The target is a GIY-YIG nuclease family protein from Bacillales, possibly a single domain of it, with the sequence: MSAIEILSWPFKQESINQINNNEQYLNYPVIYVLNGNKEAYIGETVYFKSRMKAHLNARHNINQINLIKHEKFNRSATFHLETKLINYFLGDEKYTLQNKSKTASDFTHNYYDKPYYDQQLFKEIWQRLHEQKLVDHELHVIENKDIFKLSPFKELSIRAAGTQRKSARIL

The starting minibinder has the sequence: MSLLERFMKVKDGRIAAHLLEEMMMVIPGITEEDAVAIEIEFDKGNKEEAIKLLKETFKRLSGKEGEIYVKEVDNLQ

Structure prediction before any mutation:
């Protein structure tokens, strides 16, 4: 119940047709990863079934749908976690993301219990992705790469006061 | 700033998709397929094509709402 779950299907209409309309995750905030052999797309939605139908008609080089669900997801949390996943997938380098813009820009805004989602829940998401071979590296490997070391004080919680002025301007 | 004003200034396809999702809540007739098509054009760097798709979406709306939204897009370009 409190664990992250990942549900996976082939990227085709038959998969979407088999999803029971009573599933709790269909009208609820979720995160998803669409992947193929070399490319992936990361998103979030509250309308998973209709969103997948739209992607089927538009996305290429994708062969798998991966839904990430948790009972405590909300729109603020899934929006932030999507951004964090994009950054970590870029650091992981397993896939070329179809999310090509620098959406890695921080959409930091406050929401209830952000440290729980940003730390504990994200770690569980990444662990499950790694177990399913959707990413190649564990979190600590990615966090030690040069892309993450370029901003050692990007987290604002320890620099809420003026010592973060250069970082705030970049953001 | 209105949703349409924000969309006309946005550079990030993910943010554009979220703005369109907000529009879907207040403007009947915008679909997930419209949002995904626009997002893909942003991913390609084709904001002009994304705006064209948005105007085509508005033109499909019933009544005079679509005409109003198309005119506002033209005013904001």
């Amino acid at each position: 119940m409190s664990a992250i779950e990942i549900l996976s299907w082939p990227f085709k209409q038959e998969s979407i047709n088999q999803i029971n309309n009573n599933e709790q995750y269909l009208n609820y905030p979720v995160i998803y990863v669409l992947n193929g052999n070399k490319e992936a797309y990361i998103g979030e939605t509250v309308y998973f079934k209709s969103r997948m139908k739209a992607h089927l008609n538009a996305r290429h080089n994708i062969n798998q749908i991966n839904l990430i669900k948790h009972e405590k997801f909300n729109r603020s949390a899934t929006f932030h976690l999507e951004t964090k996943l994009i950054n970590y997938f870029l650091g992981d380098e397993k896939y070329t993301l179809q999310n090509k813009s620098k959406t890695a820009s921080d959409f930091t805004h406050n929401y209830y219990d952000k440290p729980y989602y940003d730390q504990q829940l994200f770690k569980e998401i990444w662990q499950r992705l790694h177990e399913q071979k959707l990413v190649d590296h564990e979190l600590h490997v990615i966090e030690n790469k040069d892309i993450f070391k370029l901003s050692p004080f990007k987290e604002l919680s320890i620099r809420a006061a003026g010592t973060q002025r250069k970082s705030a301007r970049i953001l | 700033m209105s949703l349409l004003e924000r969309f006309m200034k946005v550079k990030d396809g993910r943010i554009a998709a979220h703005l369109l999702e907000e529009m879907m809540m207040v403007i009947p007739g915008i679909t997930e397929e419209d949002a995904v098509a626009i997002e893909i054009e942003f991913d390609k760097g084709n904001k002009e094509e994304a705006i064209k798709l948005l105007k085509e979406t508005f033109k499909r709306l019933s009544g005079k709402e679509g005409e109003i939204y198309v005119k506002e897009v033209d005013n904001l370009q």

Nothing here was tested at the bench, and all structures and effects on binding are model predictions.

The first step makes the edit Gly13→Glu in the binder's second helix, where the glycine only grazes target Ser101. The edit is predicted to be advantageous. Glu13 lies against target Lys100 and hydrogen-bonds to its backbone. The pose shifts, adding contacts of binder His18 with target Arg75 and of binder Glu21 with target Thr45, while binder Glu32 loses its salt bridge to target Arg51. A long polar side chain probably helps by reaching a loop that glycine cannot grip. This design becomes the reference, the running best on which edits are made and against which they are compared.

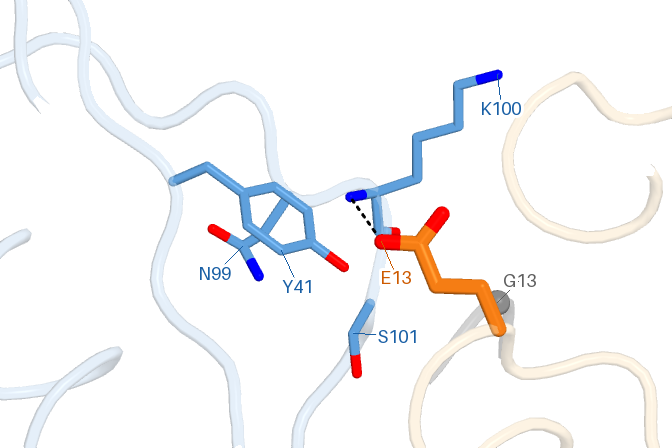
Gly13→Glu near target Lys100 and Ser101, with the old side chain in gray, the new one in orange and target residues in blue. Dashes in these pictures mark polar contacts in a single prediction; some don't hold up in repeat predictions, and the text doesn't count them.

Further along the same helix, Met25→Gln replaces a methionine that rests on target Val46. This step is predicted to be damaging. Gln25 makes only marginal contact with target Val46 and Tyr47, and the salt bridges from binder Glu22 to target Arg75 and from binder Asp43 to target Arg51 disappear. Glutamine is about as long as methionine, so its polar amide is the likelier mismatch with this hydrophobic patch.

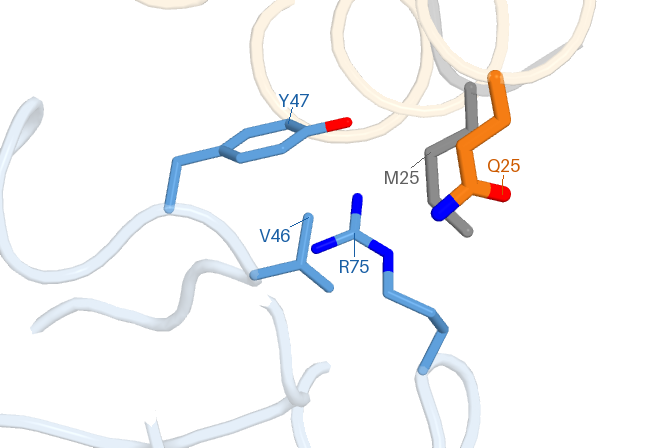
Met25→Gln beside target Val46, Tyr47 and Arg75.

His18→Arg alters a second-helix residue that hydrogen-bonds to target Glu44 and Arg75 and packs against Arg75 and Phe79. The edit is predicted to be damaging, and the variant cannot be placed on the target with confidence. Although arginine could in principle pair with target Glu44, it plausibly brings too much length and positive charge next to target Arg75, where a compact, mostly neutral ring fits.

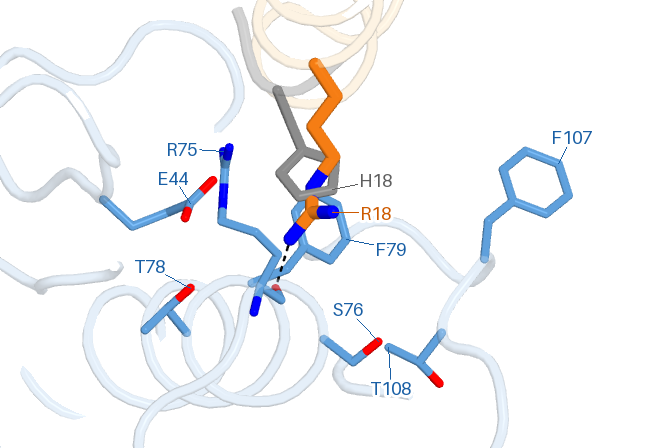
His18→Arg among target Glu44, Arg75 and Phe79.

Met25→Asn returns to the binder methionine that contacts target Val46. Here the change is predicted to be damaging, with no reliable binding mode emerging. Asparagine is polar like glutamine and shorter still. Together the two variants suggest that this position needs a nonpolar side chain with enough reach to cover the valine.

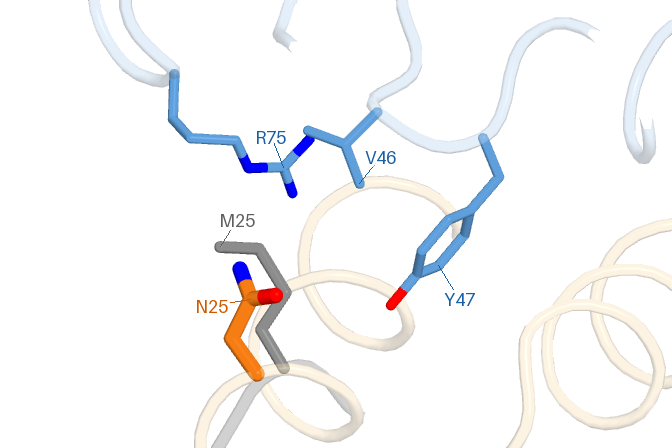
Met25→Asn, overlaid on the reference pose, near target Val46 and Tyr47.

In the binder's third helix, Glu39→Asp shortens a side chain that both packs against target Arg51 and forms a salt bridge with it. The shortening is predicted to be tolerated. Asp39 retains the salt bridge without the packing. Elsewhere, binder Met24 gains contact with target Tyr47, while binder Met25 leaves target Val46 and binder Asp43 loses its pairing with Arg51. The two acids appear to serve about equally well, and the reference keeps Glu39.

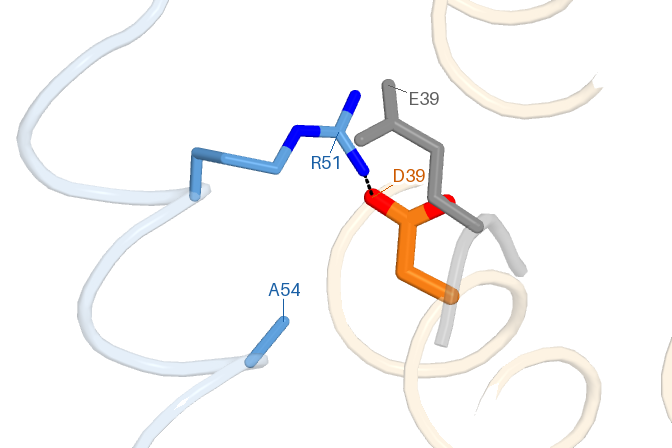
Glu39→Asp next to target Arg51 and Ala54.

Glu13→Ala trims the binder glutamate that packs on target Lys100 and hydrogen-bonds to its backbone. Trimming it is predicted to be damaging. Like the original glycine, Ala13 merely brushes target Ser101. Binder His18 and Glu22 lose polar contacts with target Arg75, and new contacts between the binder's N-terminus and the target's C-terminal tail do not make up the difference. Alanine favors helices, so the benefit of Glu13 probably comes from its reach and polar tip more than from stiffening the helix.

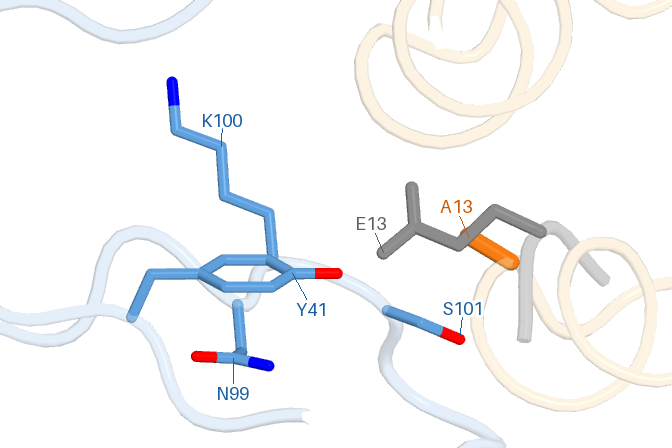
Glu13→Ala near target Lys100 and Ser101.

The adjacent edit, Arg14→Gln, concerns a binder residue that packs against target Phe79, Glu82, Thr83, Ile86 and Ser101, with a salt bridge to Glu82 and a hydrogen bond to Thr83. It is predicted to be severely damaging, and the modelled complex becomes uncertain. Arginine offers a long stem for packing along the target helix and a charged tip for the acid. Glutamine is shorter and neutral, and presumably cannot fill both roles.

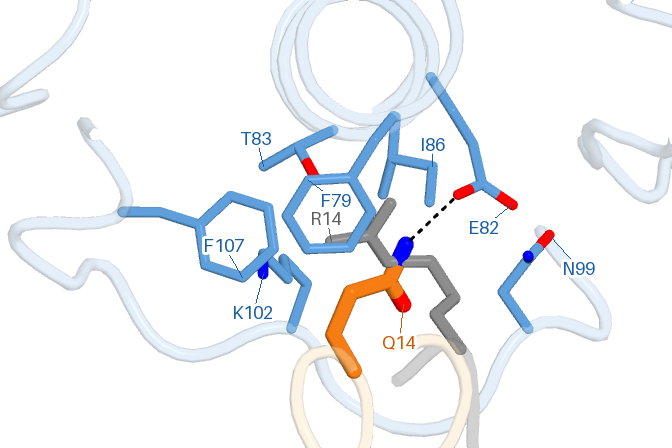
Arg14→Gln facing target Phe79, Glu82, Thr83 and Ile86.

Glu13→Trp puts a large aromatic ring in place of the binder glutamate that engages target Lys100. This edit is predicted to be strongly damaging, and no dependable pose is found. Tryptophan cannot accept a hydrogen bond as the carboxylate does, and its rigid bulk may crowd the loop. Alongside glycine and alanine, the result suggests that the site rewards a flexible polar group and that size alone is insufficient.

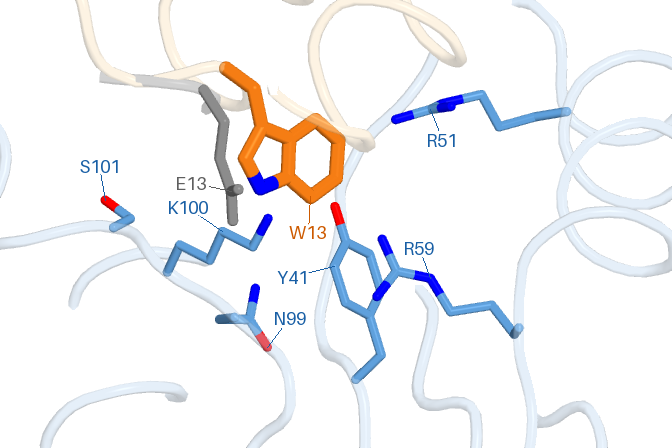
Glu13→Trp, overlaid on the reference pose, near target Asn99, Lys100 and Ser101.

Glu39→Phe exchanges the third-helix acid that packs and pairs with target Arg51 for an aromatic residue. The exchange is predicted to be highly advantageous. Phe39 packs against Arg51 with no salt bridge, and the pose shifts. Binder Met24 and Met25 now lie against target Tyr47, which also hydrogen-bonds to the Met25 backbone, while some packing is lost, including that of binder Arg14 on target Ile86.

An aromatic face can interact favorably with arginine, possibly through a cation–π interaction, and may suit this site better than either acid. The improved seating on target Tyr47 may also contribute. The design carrying Glu13 and Phe39 becomes the reference.

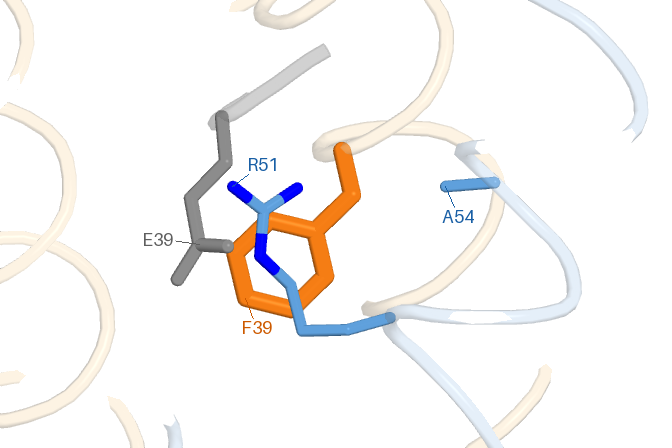
Glu39→Phe next to target Arg51 and Ala54.

Glu48→Lys reverses a charge in the binder's fourth helix, at a position with no persistent target contact. The reversal is predicted to be tolerated. Lys48 also stays clear of the target, which probably explains why its charge matters so little. The edit is not carried forward.

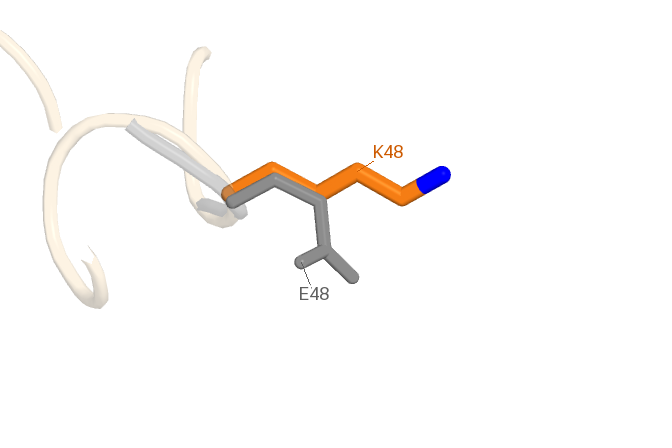
Glu48→Lys, with no target residue close enough to be drawn.

Back in the second helix, Leu19→Val shrinks a residue that has no lasting contact with the target. The smaller side chain is predicted to be tolerated. Val19 makes no steady contact either, and the only other change is that binder Glu21 no longer sits close to the like-charged target Glu44. The interface seems not to depend on the bulk of Leu19, which remains in the reference.

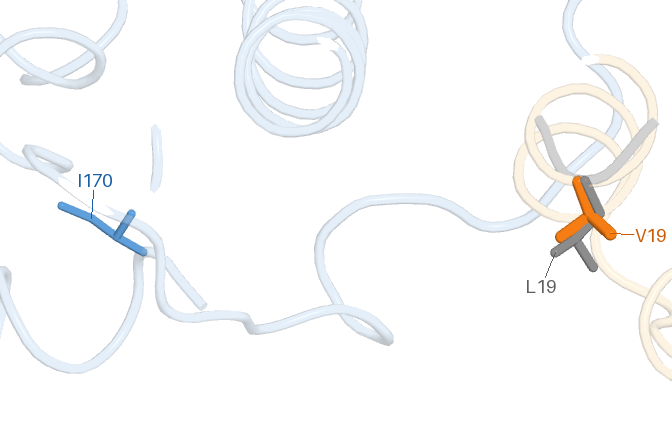
Leu19→Val near target Ile170.

Glu22→Asp shortens a second-helix acid that forms a salt bridge with target Arg75. This step is predicted to be tolerated. Asp22 makes the same bridge and the surrounding contacts are unchanged, suggesting that charge counts for more than length here. The reference retains Glu22.

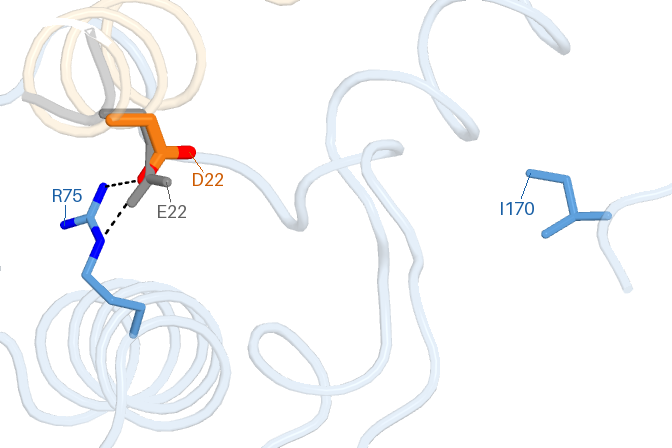
Glu22→Asp beside target Arg75.

Leu19→Ile replaces the binder's non-contacting leucine with its isomer. Despite the similar chemistry, the edit is predicted to be damaging. Ile19 packs on target Phe107 and the pose shifts, with the binder's N-terminus meeting the target's C-terminal tail. Binder Arg14 loses its packing on target Phe79 and Thr83, and binder Asp12 loses a hydrogen bond to target Ser101. The new contacts may come at the cost of more valuable ones. Branching near the backbone is not enough to explain this, since valine shares that feature and is tolerated.

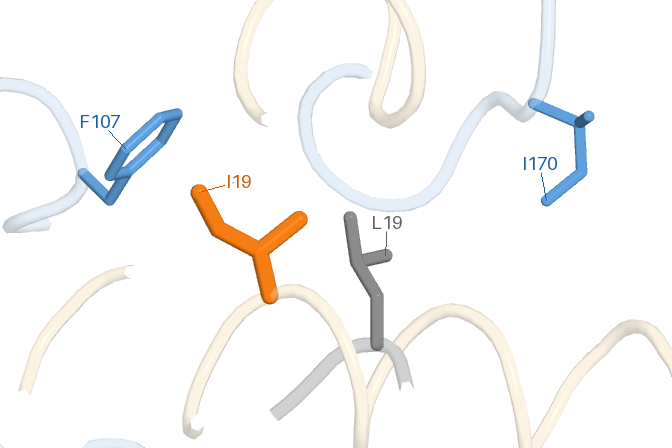
Leu19→Ile near target Phe107 and Ile170.

Glu22→Lys places a positive charge where the binder glutamate pairs with target Arg75. The substitution is predicted to be very damaging. Lys22 scarcely contacts Arg75, and binder Arg14 loses its packing on target Thr83 and Ser101, although a few contacts form elsewhere. Since aspartate is tolerated, the likely cause is the replacement of an attractive charge pair with a repulsive one.

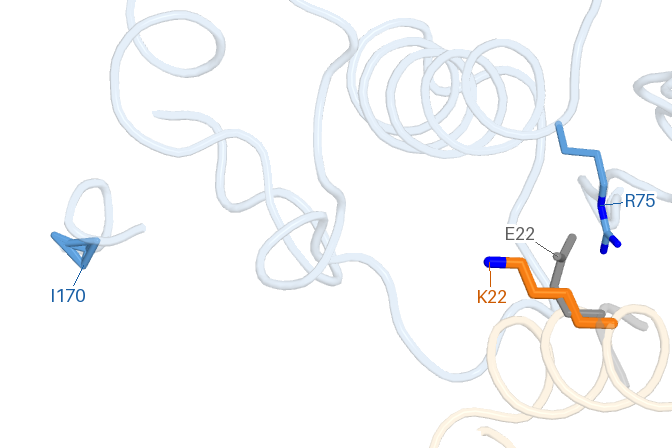
Glu22→Lys beside target Arg75.

Glu21→Lys changes a binder acid that forms salt bridges with target Arg51 and Arg75, hydrogen-bonds to Thr45 and the Val46 backbone, and packs along Thr45, Val46 and Tyr47. It also lies near the like-charged target Glu44. The edit is predicted to be severely damaging, leaving no trustworthy placement of the binder. Any attraction between lysine and Glu44 is probably outweighed by repulsion from the arginines and the loss of a hydrogen-bond acceptor.

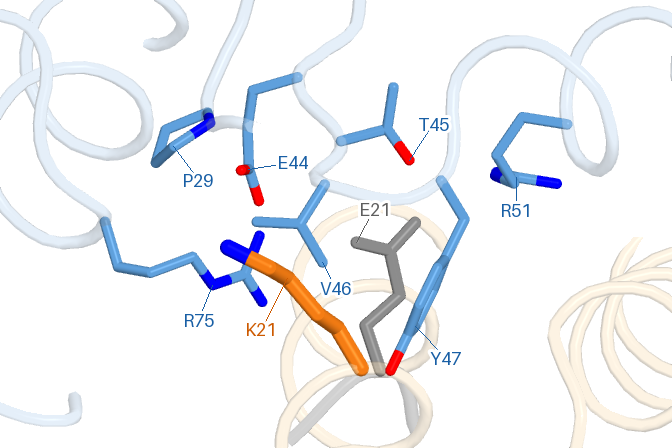
Glu21→Lys, overlaid on the reference pose, among target Glu44, Thr45, Arg51 and Arg75.

In the third helix, Val36→Ala reduces a side chain that sits against target Ser50 and Lys53. The reduction is predicted to be damaging. Ala36 only skims target Ser50 and Ala54, and the pose shifts. Binder Glu32 and Phe39 gain some packing, but binder Met25 loses its hold on target Tyr47 and binder Arg14 leaves target Ser101. Valine likely fills the space between the helices and so helps position contacts further away.

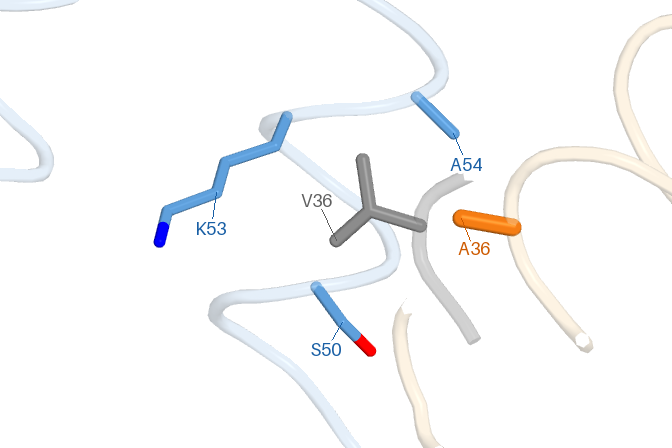
Val36→Ala facing target Ser50, Lys53 and Ala54.

Ala17→Glu enlarges a second-helix residue that makes only slight contact with target Arg51. This edit is predicted to be strongly damaging. Glu17 nevertheless packs against Arg51 and forms a salt bridge with it, so the contacts do not explain the outcome. One possibility is that a larger, charged group is costly to bury in a tight space near target Glu44 and binder Glu21.

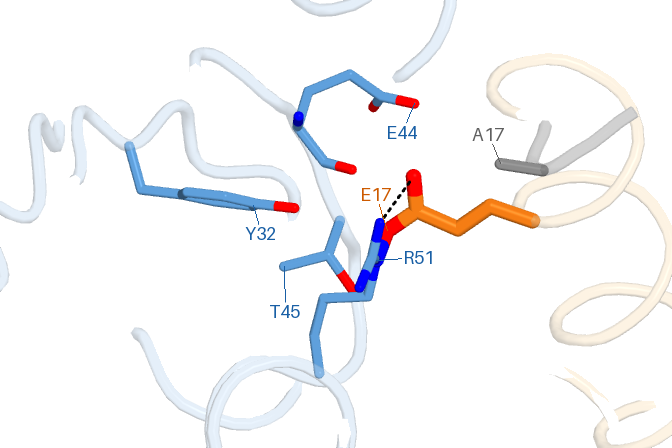
Ala17→Glu near target Glu44, Thr45 and Arg51.

The best design overall carries Gly13→Glu and Glu39→Phe. It has a confidently modelled interface and is predicted to be a large improvement on the start. Its sequence is: MSLLERFMKVKDERIAAHLLEEMMMVIPGITEEDAVAIFIEFDKGNKEEAIKLLKETFKRLSGKEGEIYVKEVDNLQ

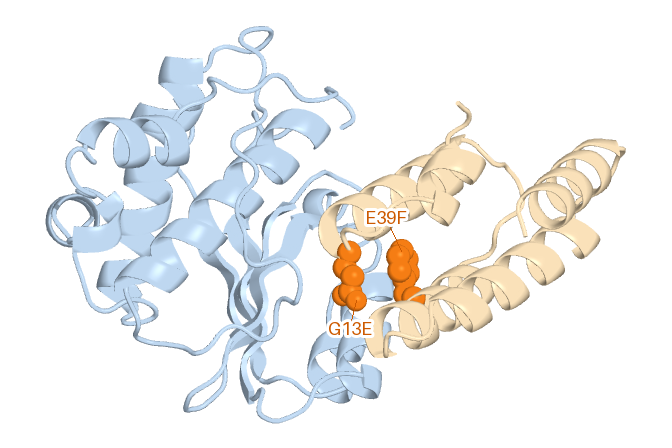
The final complex, with the target in pale blue, the binder in pale orange and the side chains that differ from the start as orange spheres.

For this target, the predictions favor a binder whose second helix carries a precise set of polar side chains. These are Glu13 at the target's Lys100 loop, Arg14 along target Phe79, Glu82 and Thr83, and His18 beside target Glu44 and Arg75. Binder Glu21 pairs with target Arg51 and Arg75, and either acid at binder position 22 can meet Arg75. The favored nonpolar residues are Met25 on target Val46 and Tyr47, Val36 against target Ser50 and Lys53, and Phe39 on target Arg51, where the ring is preferred to an acid.

The predictions argue against positive charge at binder positions 18, 21 and 22, amides at 14 and 25, very small or bulky aromatic residues at 13, and a smaller residue at 36. They also favor keeping Ala17 over glutamate and avoiding isoleucine at 19, even though both substitutions add a target contact. Binder position 48, away from the interface, accepts either charge.